Designing an Antibody Fv Against a Multi-ubiquitin Domain-Containing Protein

A binder at this site must cover hydrophobic side chains that lie among charged ones, and burying a charge without a partner is costly. The target is a multi-ubiquitin domain-containing protein from the Terrabacteria group, possibly a single domain of it. All structures and effects on binding described here are computed predictions, not measurements.

Target sequence: METEKKKSTTLMINGRAREWNDKEISFEELVGLAYPNPPQGSNIEYTITFRRGNGNKPEGSLKAGQSVKVKEGMIFDVTPTDLS

Starting Fv: VH: QVQLVQSGAEVKKPGASVKVSCKASGYTAPIEYYHWVRQAPGQGLEWMGTILTVIGLTNYAQKFQGRVSMTRDTSTSTVYMELSSLRYEDTAVYYCARKDLAVDVDSDDGPSSSFDYWGQGTLVTVSS VL: QSVLTQPASVSGSPGQSITISCTGTSSDIGDDAYVSWYQQHPGKAPKLMIYEDSNLASGVSSRFSGSKSGNTASLTISGLQAEDEADYYCFSYKGSTNHVFGGGTKLTVL

Predicted structure:
């Protein structure tokens, strides 16, 4: 008997394909995938935009503390801005 | 195979602090949460909080706000949970558990990827 | 801290099917929460059985199934076996914030 395969969604994050295992992805999770282990004391602001998203809003932006439902092939751009 | 190995049992007095470690070996996912869960003798599981290790973001259960601190050391693949101002009711087995949220598409990781790994538990006894 | 409601105990005979319920508020178990089920044998760490309401964890027998409707999640075990005797916990989380266990259910196989 075949075991049931794990459900995952392929996301493009800064041009890199990732298999994502939740139904939603947060701003903080996207920052962590794109720019892991930030230097202690760094002052960086992130901008996140997406496209090929769900429903009537296939494109948009994501703010700190927000999450968005994922869709197969959804594309995220995570851009840092150094505020120092 | 992923293994989570926790530090050994501890006996503490009321008012002291305890710091439990959880060291991972094996596969490291691009993004992972560590959760801390405790179980008092004869009781159910109680969620204490989580840390998103890749950026150090923590989220604590309201009951433990102000008494719990979760940290990580990425160079040793180790996370820590510190509980301060210990009381008799804090006597419990403390577990770490890891959830992997993403798998690197470019990696050679096979179908053995798992979403949920648990440490063996650490008994903390608070007594005078 | 809130606790999802589970029956304290359930029992069944070998070969039978049983269902364990897990009920919360809409804020604990709504359409946007994810429910997992854990098995725990005495003296052991919990083991993930079901995740995201109905998905089998790797290496878990297809005798286990999960479902969610309204504010109630259910774990069903078919073809009961002696090794299924354990404590079972539901766990719910919503995004990165709301995390809560059920009170646990002791399954006895008679």
């Amino acid at each position: 008997m075949e075991t049931e395969k794990k459900k995952s969604t392929t996301l493009m994050i800064n041009g890199r394909a990732r298999e994502w295992n939740d139904k939603e992805i947060s701003f903080e999770e996207l920052v962590g995938l794109a720019y892991p282990n930030p230097p202690q004391g760094s002052n960086i602001e992130y901008t996140i935009t997406f496209r090929r998203g769900n429903g009537n809003k296939p494109e948009g932006s994501l703010k700190a503390g927000q999450s968005v439902k994922v869709k197969e092939g959804m594309i995220f751009d995570v851009t840092p801005t150094d505020l120092s | 195979q992923v293994q989570l190995v926790q530090s050994g049992a501890e006996v503490k007095k009321p008012g002291a602090s305890v710091k439990v470690s959880c060291k991972a070996s094996g596969y490291t996912a691009p993004i992972e949460y560590y959760h801390w869960v405790r179980q008092a003798p004869g009781q159910g599981l109680e969620w204490m909080g989580t840390i998103l290790t890749v950026i150090g973001l923590t989220n604590y259960a309201q009951k433990f706000q102000g008494r719990v601190s979760m940290t990580r050391d990425t160079s040793t693949s180790t996370v820590y949970m510190e509980l301060s101002s210990l009381r008799y009711e804090d006597t419990a087995v403390y577990y770490c558990a890891r959830k992997d949220l993403a798998v690197d598409v470019d990696s050679d990781d096979g179908p053995s990827s798992s979403f949920d790994y648990w440490g063996q538990g650490t008994l903390v006894t608070v007594s005078s | 801290q809130s606790v999802l409601t589970q029956p304290a105990s359930v029992s069944g005979s070998p070969g039978q099917s049983i269902t364990i319920s897990c009920t919360g508020t809409s804020s604990d178990i709504g359409d946007d929460a994810y429910v997992s089920w854990y098995q725990q044998h005495p003296g052991k760490a919990p083991k993930l059985m079901i995740y995201e309401d109905s998905n089998l964890a790797s290496g878990v027998s297809s005798r286990f199934s999960g479902s969610k409707s309204g504010n109630t999640a259910s774990l069903t075990i078919s073809g009961l076996q002696a090794e299924d005797e354990a404590d079972y916990y539901c766990f719910s989380y919503k995004g990165s914030t709301n995390h809560v266990f059920g009170g646990g259910t002791k399954l006895t196989v008679l």

Residues are numbered sequentially along each chain. On the target, strand residue Trp20 leads into a polar loop of Asn21, Asp22 and Lys23, and a helix presents Glu28, Glu29 and Leu33. In the starting Fv, heavy-chain CDR-H1 and CDR-H2 meet the helix, CDR-H3 runs along the strand, and the light chain faces the loop. Each step alters the incumbent, the best design so far.

Step 1. Carrying heavy-chain Pro30 to Arg and Thr53 to Gln, the complex is predicted to be far less stable than the incumbent. Pro30 in CDR-H1 only grazes target Arg18 and Leu33, and Thr53 in CDR-H2 grazes target Asn37. The variant has no reliable placement. Losing proline's rigidity or bringing a positive charge near Arg18 could be responsible, but the two changes cannot be judged separately.

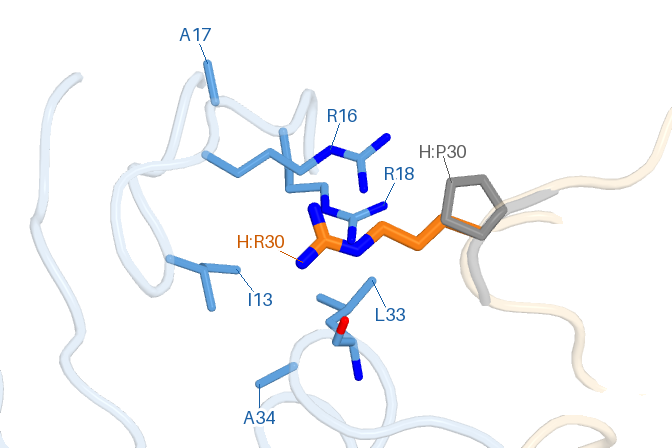
Heavy-chain Pro30 (gray) to Arg (orange), overlaid on the earlier pose, with target residues including Arg16, Arg18 and Leu33 in blue. These views use one predicted model apiece and draw its polar contacts as dashes; only those that persist from model to model count as bonds in the text.

Step 2. With heavy-chain Leu101 to Ala, the binder is expected to bind far less tightly. This CDR-H3 leucine rests against target Trp20 and Glu29, while its backbone hydrogen-bonds to that of target Asn21. The alanine variant finds no dependable binding position, probably because a methyl group leaves too much of the tryptophan uncovered.

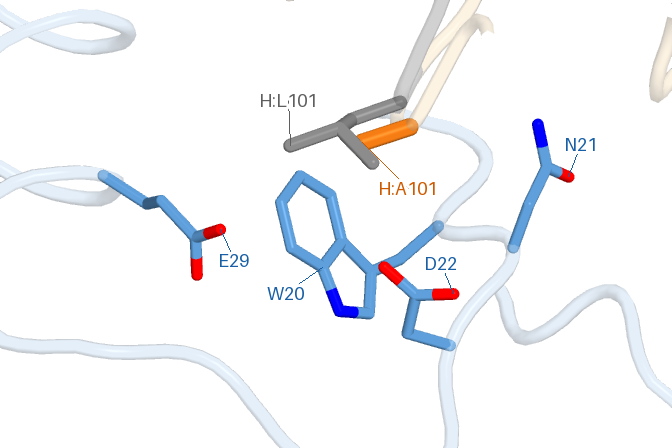
Heavy-chain Leu101 to Ala, with target Trp20, Asn21, Asp22 and Glu29.

Step 3. For the heavy-chain Leu101 to Tyr variant, predicted affinity falls sharply. Again no trustworthy arrangement emerges to replace leucine's contacts with target Trp20 and Glu29. Tyrosine offers ample nonpolar surface, so the likely difficulty is fitting a long, flat ring where a compact, branched side chain sits.

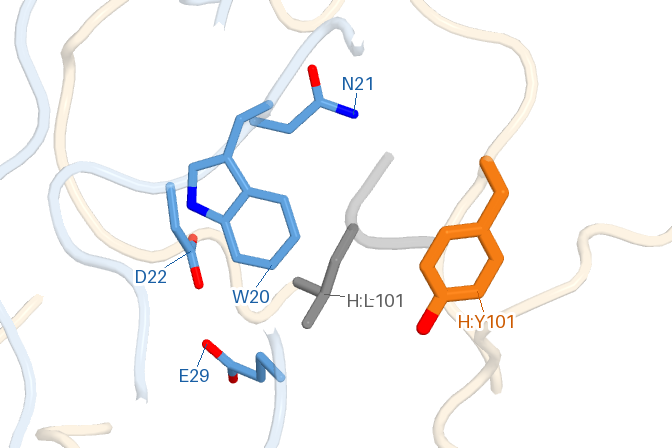
Heavy-chain Leu101 to Tyr, overlaid on the earlier pose beside target Trp20 and Glu29.

Step 4. Relative to the incumbent, heavy-chain Leu57 to Tyr greatly strengthens the modelled association. Both residues lie against target Glu28 from CDR-H2, but the ring may cover more of the glutamate's carbon stem while tolerating its charge. Elsewhere, light-chain Asp32 gains a salt bridge to target Lys69. Heavy-chain Val103 loses its backbone hydrogen bond to target Glu19, and Val105 leaves target Ala17 and Arg18, so the effect may not be purely local. Tyr57 is carried forward.

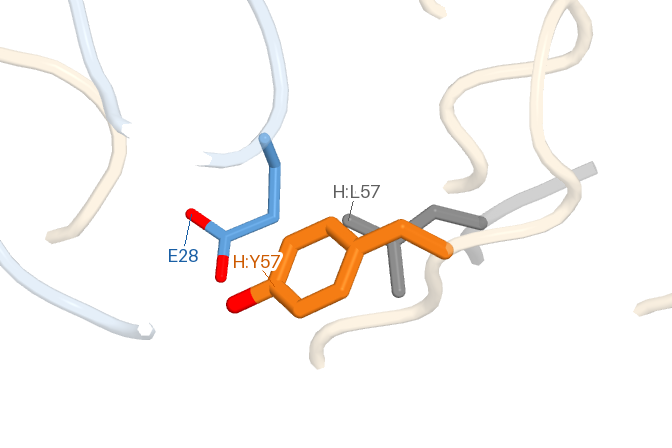
Heavy-chain Leu57 to Tyr, with target Glu28.

Step 5. In this binder, heavy-chain Tyr33 to Asn is predicted to reduce binding severely. The CDR-H1 tyrosine both leans on target Glu29 and hydrogen-bonds to it, whereas the variant cannot be placed with any certainty. Asparagine can also donate a hydrogen bond, but it presumably lacks the reach and the ring surface needed here.

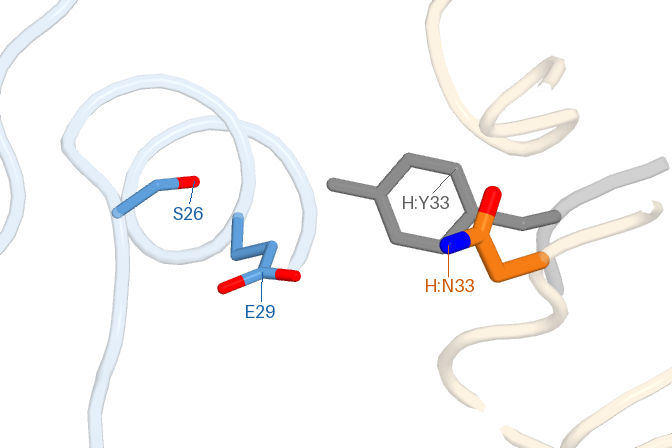
Heavy-chain Tyr33 to Asn, with target Ser26 and Glu29.

Step 6. The variant combining heavy-chain Ile55 to Tyr with light-chain Tyr34 to Glu suffers a large loss of computed affinity. Ile55 in CDR-H2 nestles among target Glu28, Val31 and Pro38, and Tyr34 in CDR-L1 lies along target Asp22 and Lys23. No credible complex results. The new ring may crowd the first site, or the new carboxylate may repel Asp22 at the second.

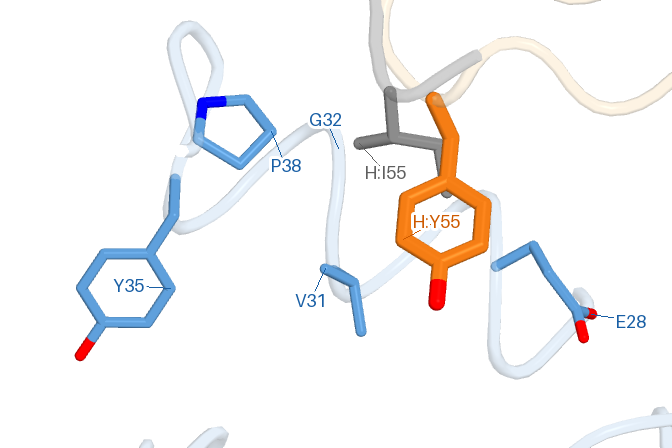
Heavy-chain Ile55 to Tyr, with target Glu28, Val31 and Pro38.

Step 7. Carrying light-chain Leu56 to Arg, the modelled complex appears about as stable as the incumbent. Neither residue at this CDR-L2 position makes lasting contact with the target, which probably explains the tolerance. A salt bridge appears between light-chain Glu52 and target Lys6 without evident benefit, and Leu56 stays.

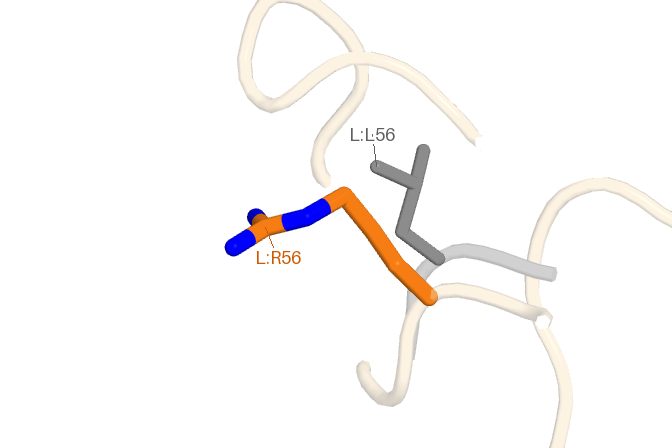
Light-chain Leu56 to Arg, with no target residue near enough to draw.

Step 8. With light-chain Glu52 to Leu, the binder is expected to bind more tightly. The CDR-L2 glutamate only brushes target Lys7 and Asn21, whereas leucine settles against target Lys23. Light-chain Tyr34 also shifts from target Asp22 to Glu24. Lysine's long carbon stem can serve as a hydrophobic partner, and removing an acid near Asp22 may help too. Light-chain Leu52 joins Tyr57 in the incumbent.

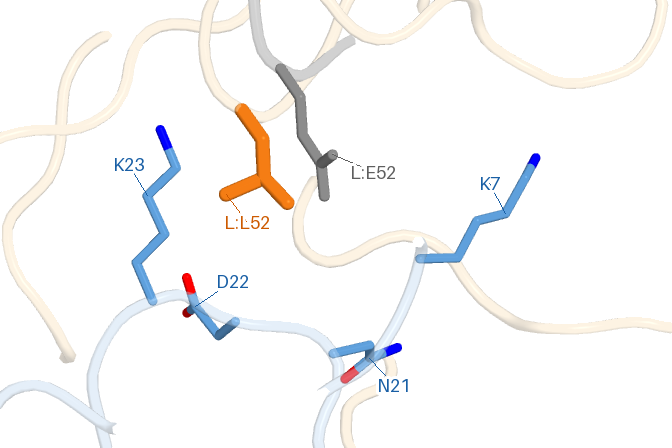
Light-chain Glu52 to Leu, with target Lys7, Asn21, Asp22 and Lys23.

Step 9. For the light-chain Asn55 to Lys variant, predicted affinity falls. The CDR-L2 asparagine has no persistent partner, and the lysine just reaches target Lys7, an unpromising neighbor for a positive charge. Heavy-chain Asp104 gains a salt bridge to target Arg18, but light-chain Tyr34 loses contact with target Glu24. The incumbent stands.

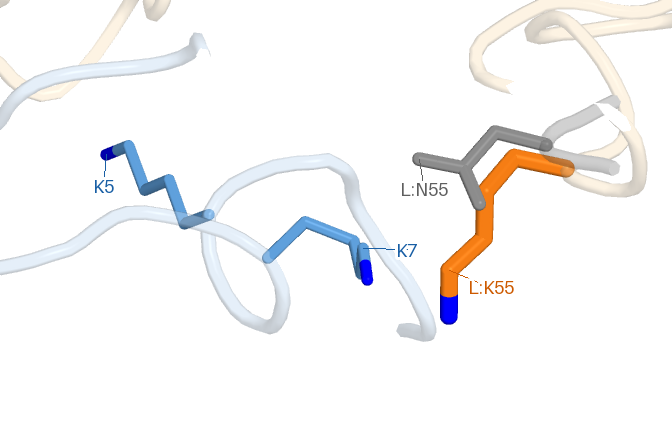
Light-chain Asn55 to Lys, with target Lys5 and Lys7.

Step 10. Relative to the incumbent, heavy-chain Leu101 to Lys weakens the computed association. Leucine by now lies against target Trp20 and Asp22. Lysine preserves those contacts, adds hydrogen bonding to target Asn21, and forms salt bridges with target Asp22 and Glu29. The richer pairing may not repay the cost of stripping water from the charges, and a flexible chain may fit less snugly than leucine.

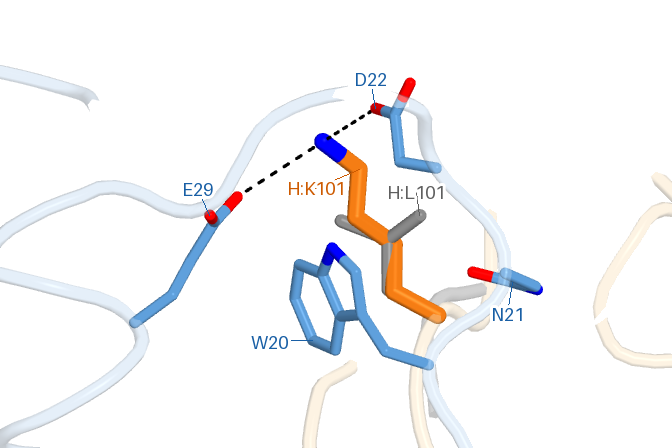
Heavy-chain Leu101 to Lys, with target Trp20, Asn21, Asp22 and Glu29.

Step 11. In this binder, light-chain Leu52 to Arg reduces predicted binding. Arginine trades the contact with target Lys23 for a hydrogen bond to the backbone of target Asn21. Light-chain Asp31 gains a backbone hydrogen bond with Lys23, but light-chain Lys68 approaches the same positive residue and heavy-chain Ile55 leaves target Pro38. With leucine ahead of both glutamate and arginine, this position seems to prefer nonpolar contact to either charge.

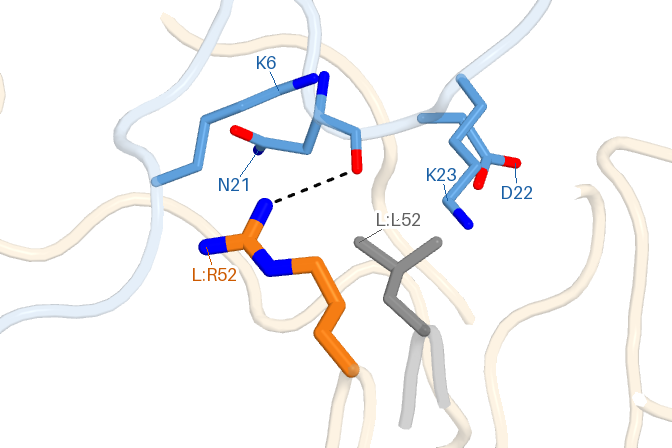
Light-chain Leu52 to Arg, with target Asn21, Asp22 and Lys23.

Step 12. The heavy-chain Leu101 to Gln variant loses much of its predicted affinity. Glutamine still meets target Trp20 but not Asp22, and the binder shifts on the target, with heavy-chain Ile55 leaving target Pro38 and light-chain Tyr34 moving from target Glu24 to Asp22. The amide plausibly brings polarity into a covered site without the salt bridges that partly compensate for lysine.

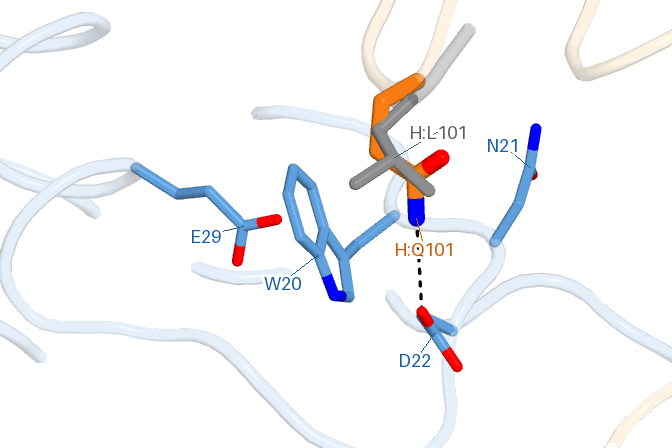
Heavy-chain Leu101 to Gln, with target Trp20, Asp22 and Glu29.

Step 13. Carrying heavy-chain Ser114 to Gly and light-chain Asn55 to Lys, the complex is predicted to be more stable than the incumbent. Position 114 in CDR-H3 has no regular target contact before or after, and Lys55 sits near the like charges of target Lys5 and Lys23. However, heavy-chain Asp100 and Ser112 gain backbone hydrogen bonds with target Asn21. Since Lys55 alone fares worse in step 9, glycine appears to make the difference, perhaps by letting CDR-H3 settle around Asn21. Glycine is not tested alone, and both changes are carried forward.

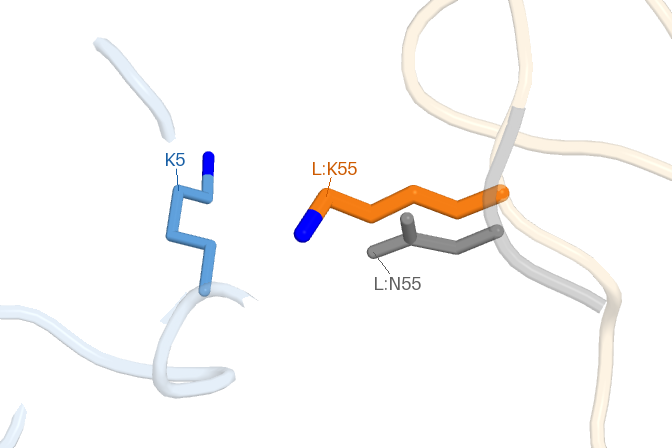
Light-chain Asn55 to Lys, with target Lys5.

Step 14. With light-chain Tyr34 to Asn, the binder is expected to bind about as tightly. Tyrosine lies across target Lys23 and Glu24 and hydrogen-bonds to the latter, while asparagine bonds to target Asp22 instead. Light-chain Ala33 gains a backbone hydrogen bond and Asp53 a salt bridge, both with Lys23, but heavy-chain Lys99 loses its salt bridge to Asp22. The exchanges seem to cancel, and Tyr34 remains.

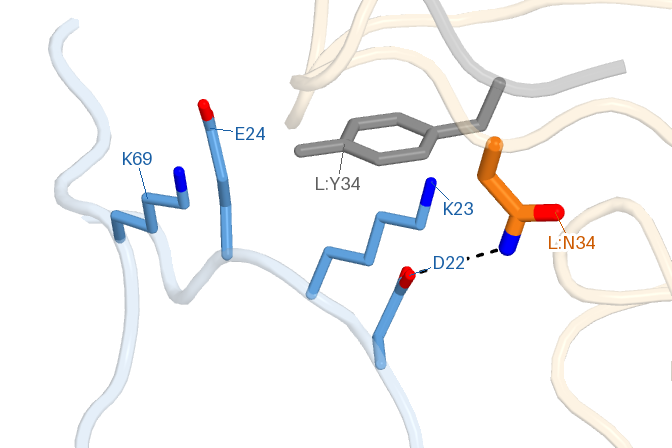
Light-chain Tyr34 to Asn, with target Asp22, Lys23 and Glu24.

Step 15. For the heavy-chain Ala102 to Met variant, computed affinity drops steeply. This CDR-H3 alanine sits against target Trp20 and makes a backbone hydrogen bond with target Asn21. Methionine retains the bond but loses the tryptophan contact, and heavy-chain Ile31 parts from target Gly32. The space beside Trp20 probably holds little more than a methyl group.

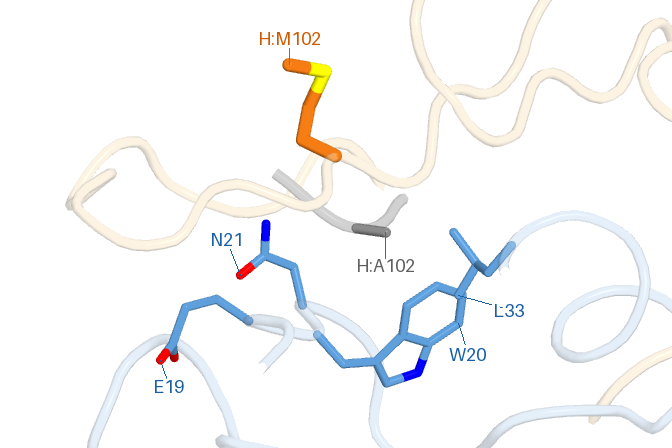
Heavy-chain Ala102 to Met, with target Trp20, Asn21 and Leu33.

Step 16. Relative to the incumbent, heavy-chain Leu101 to Ile with Ser113 to Ala greatly weakens the predicted association. Both original CDR-H3 residues touch target Asp22, and neither replacement does, although isoleucine still meets target Trp20. Heavy-chain Lys99 loses its salt bridge to Asp22 and Asp100 its bond to target Asn21, while Val103 gains contact with Trp20 and target Leu33. Either isoleucine's different branching or the missing serine hydroxyl could unsettle the loop.

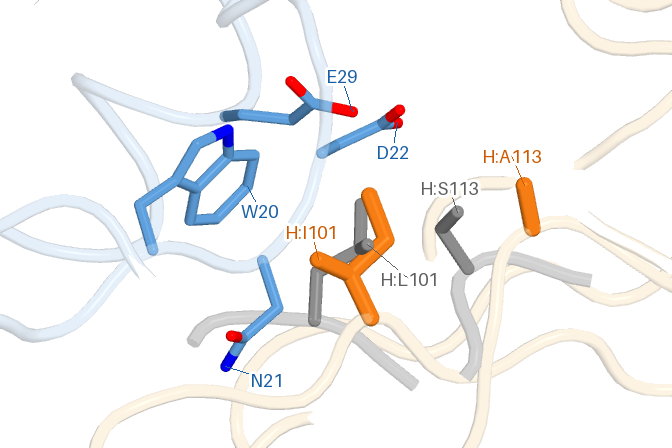
Heavy-chain Leu101 to Ile and Ser113 to Ala, with target Trp20, Asn21 and Asp22.

Step 17. In this binder, heavy-chain Asp100 to Val with light-chain Leu52 to Glu is expected to reduce binding sharply. The CDR-H3 backbone hydrogen bond from position 100 to target Asn21 disappears, as does leucine's contact with target Lys23, and both new residues merely skim Asn21. Heavy-chain Ala102 and Ser112 also lose their bonds to Asn21, although Leu101 gains a backbone bond there, and Lys99 releases target Asp22. Reversing step 8 probably contributes, but valine's share is unknown.

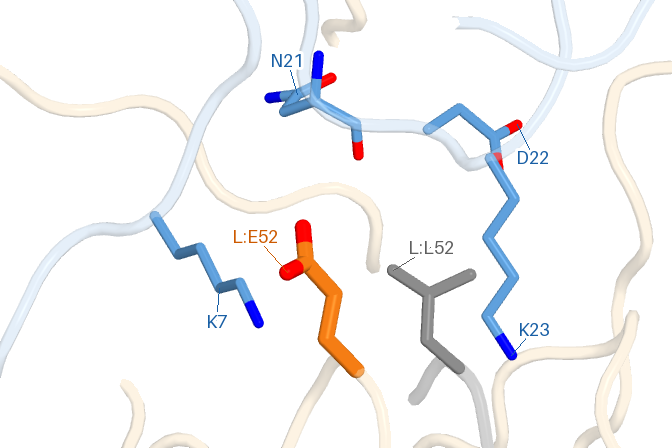
Light-chain Leu52 to Glu, with target Asn21, Asp22 and Lys23.

The best design overall comes from step 13. It carries heavy-chain Leu57 to Tyr and Ser114 to Gly, and light-chain Glu52 to Leu and Asn55 to Lys. Its interface is modelled with confidence, and it is predicted to bind far better than the starting Fv.

Final Fv: VH: QVQLVQSGAEVKKPGASVKVSCKASGYTAPIEYYHWVRQAPGQGLEWMGTILTVIGYTNYAQKFQGRVSMTRDTSTSTVYMELSSLRYEDTAVYYCARKDLAVDVDSDDGPSSGFDYWGQGTLVTVSS VL: QSVLTQPASVSGSPGQSITISCTGTSSDIGDDAYVSWYQQHPGKAPKLMIYLDSKLASGVSSRFSGSKSGNTASLTISGLQAEDEADYYCFSYKGSTNHVFGGGTKLTVL

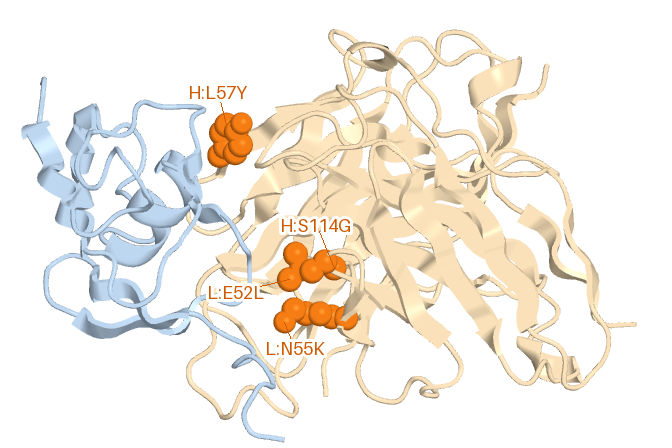
The whole final complex, with the target pale blue, the binder pale orange and the changed side chains as orange spheres.

The predictions favor closely fitted nonpolar cover for target Trp20, with leucine at heavy-chain 101 and a small alanine at 102. On the target's helix they favor tyrosines: heavy-chain Tyr33 to cover and hydrogen-bond Glu29, and Tyr57 to lie against Glu28. Heavy-chain Ile31, Val54 and Ile55 supply the surrounding aliphatic contact.

At the target's polar loop, the favored arrangement has the CDR-H3 backbone hydrogen-bonding to Asn21, perhaps aided by heavy-chain Gly114, with heavy-chain Lys99 pairing with Asp22 and light-chain Leu52 resting on Lys23. Light-chain 34 accepts tyrosine or asparagine, and light-chain 56 tolerates arginine.

The predictions argue against shrinking heavy-chain 33, enlarging heavy-chain 102, putting a smaller, aromatic or polar residue at heavy-chain 101, or charging light-chain 52. Even on this highly charged surface, they favor a well-fitted hydrophobic contact over new salt bridges gained at its expense.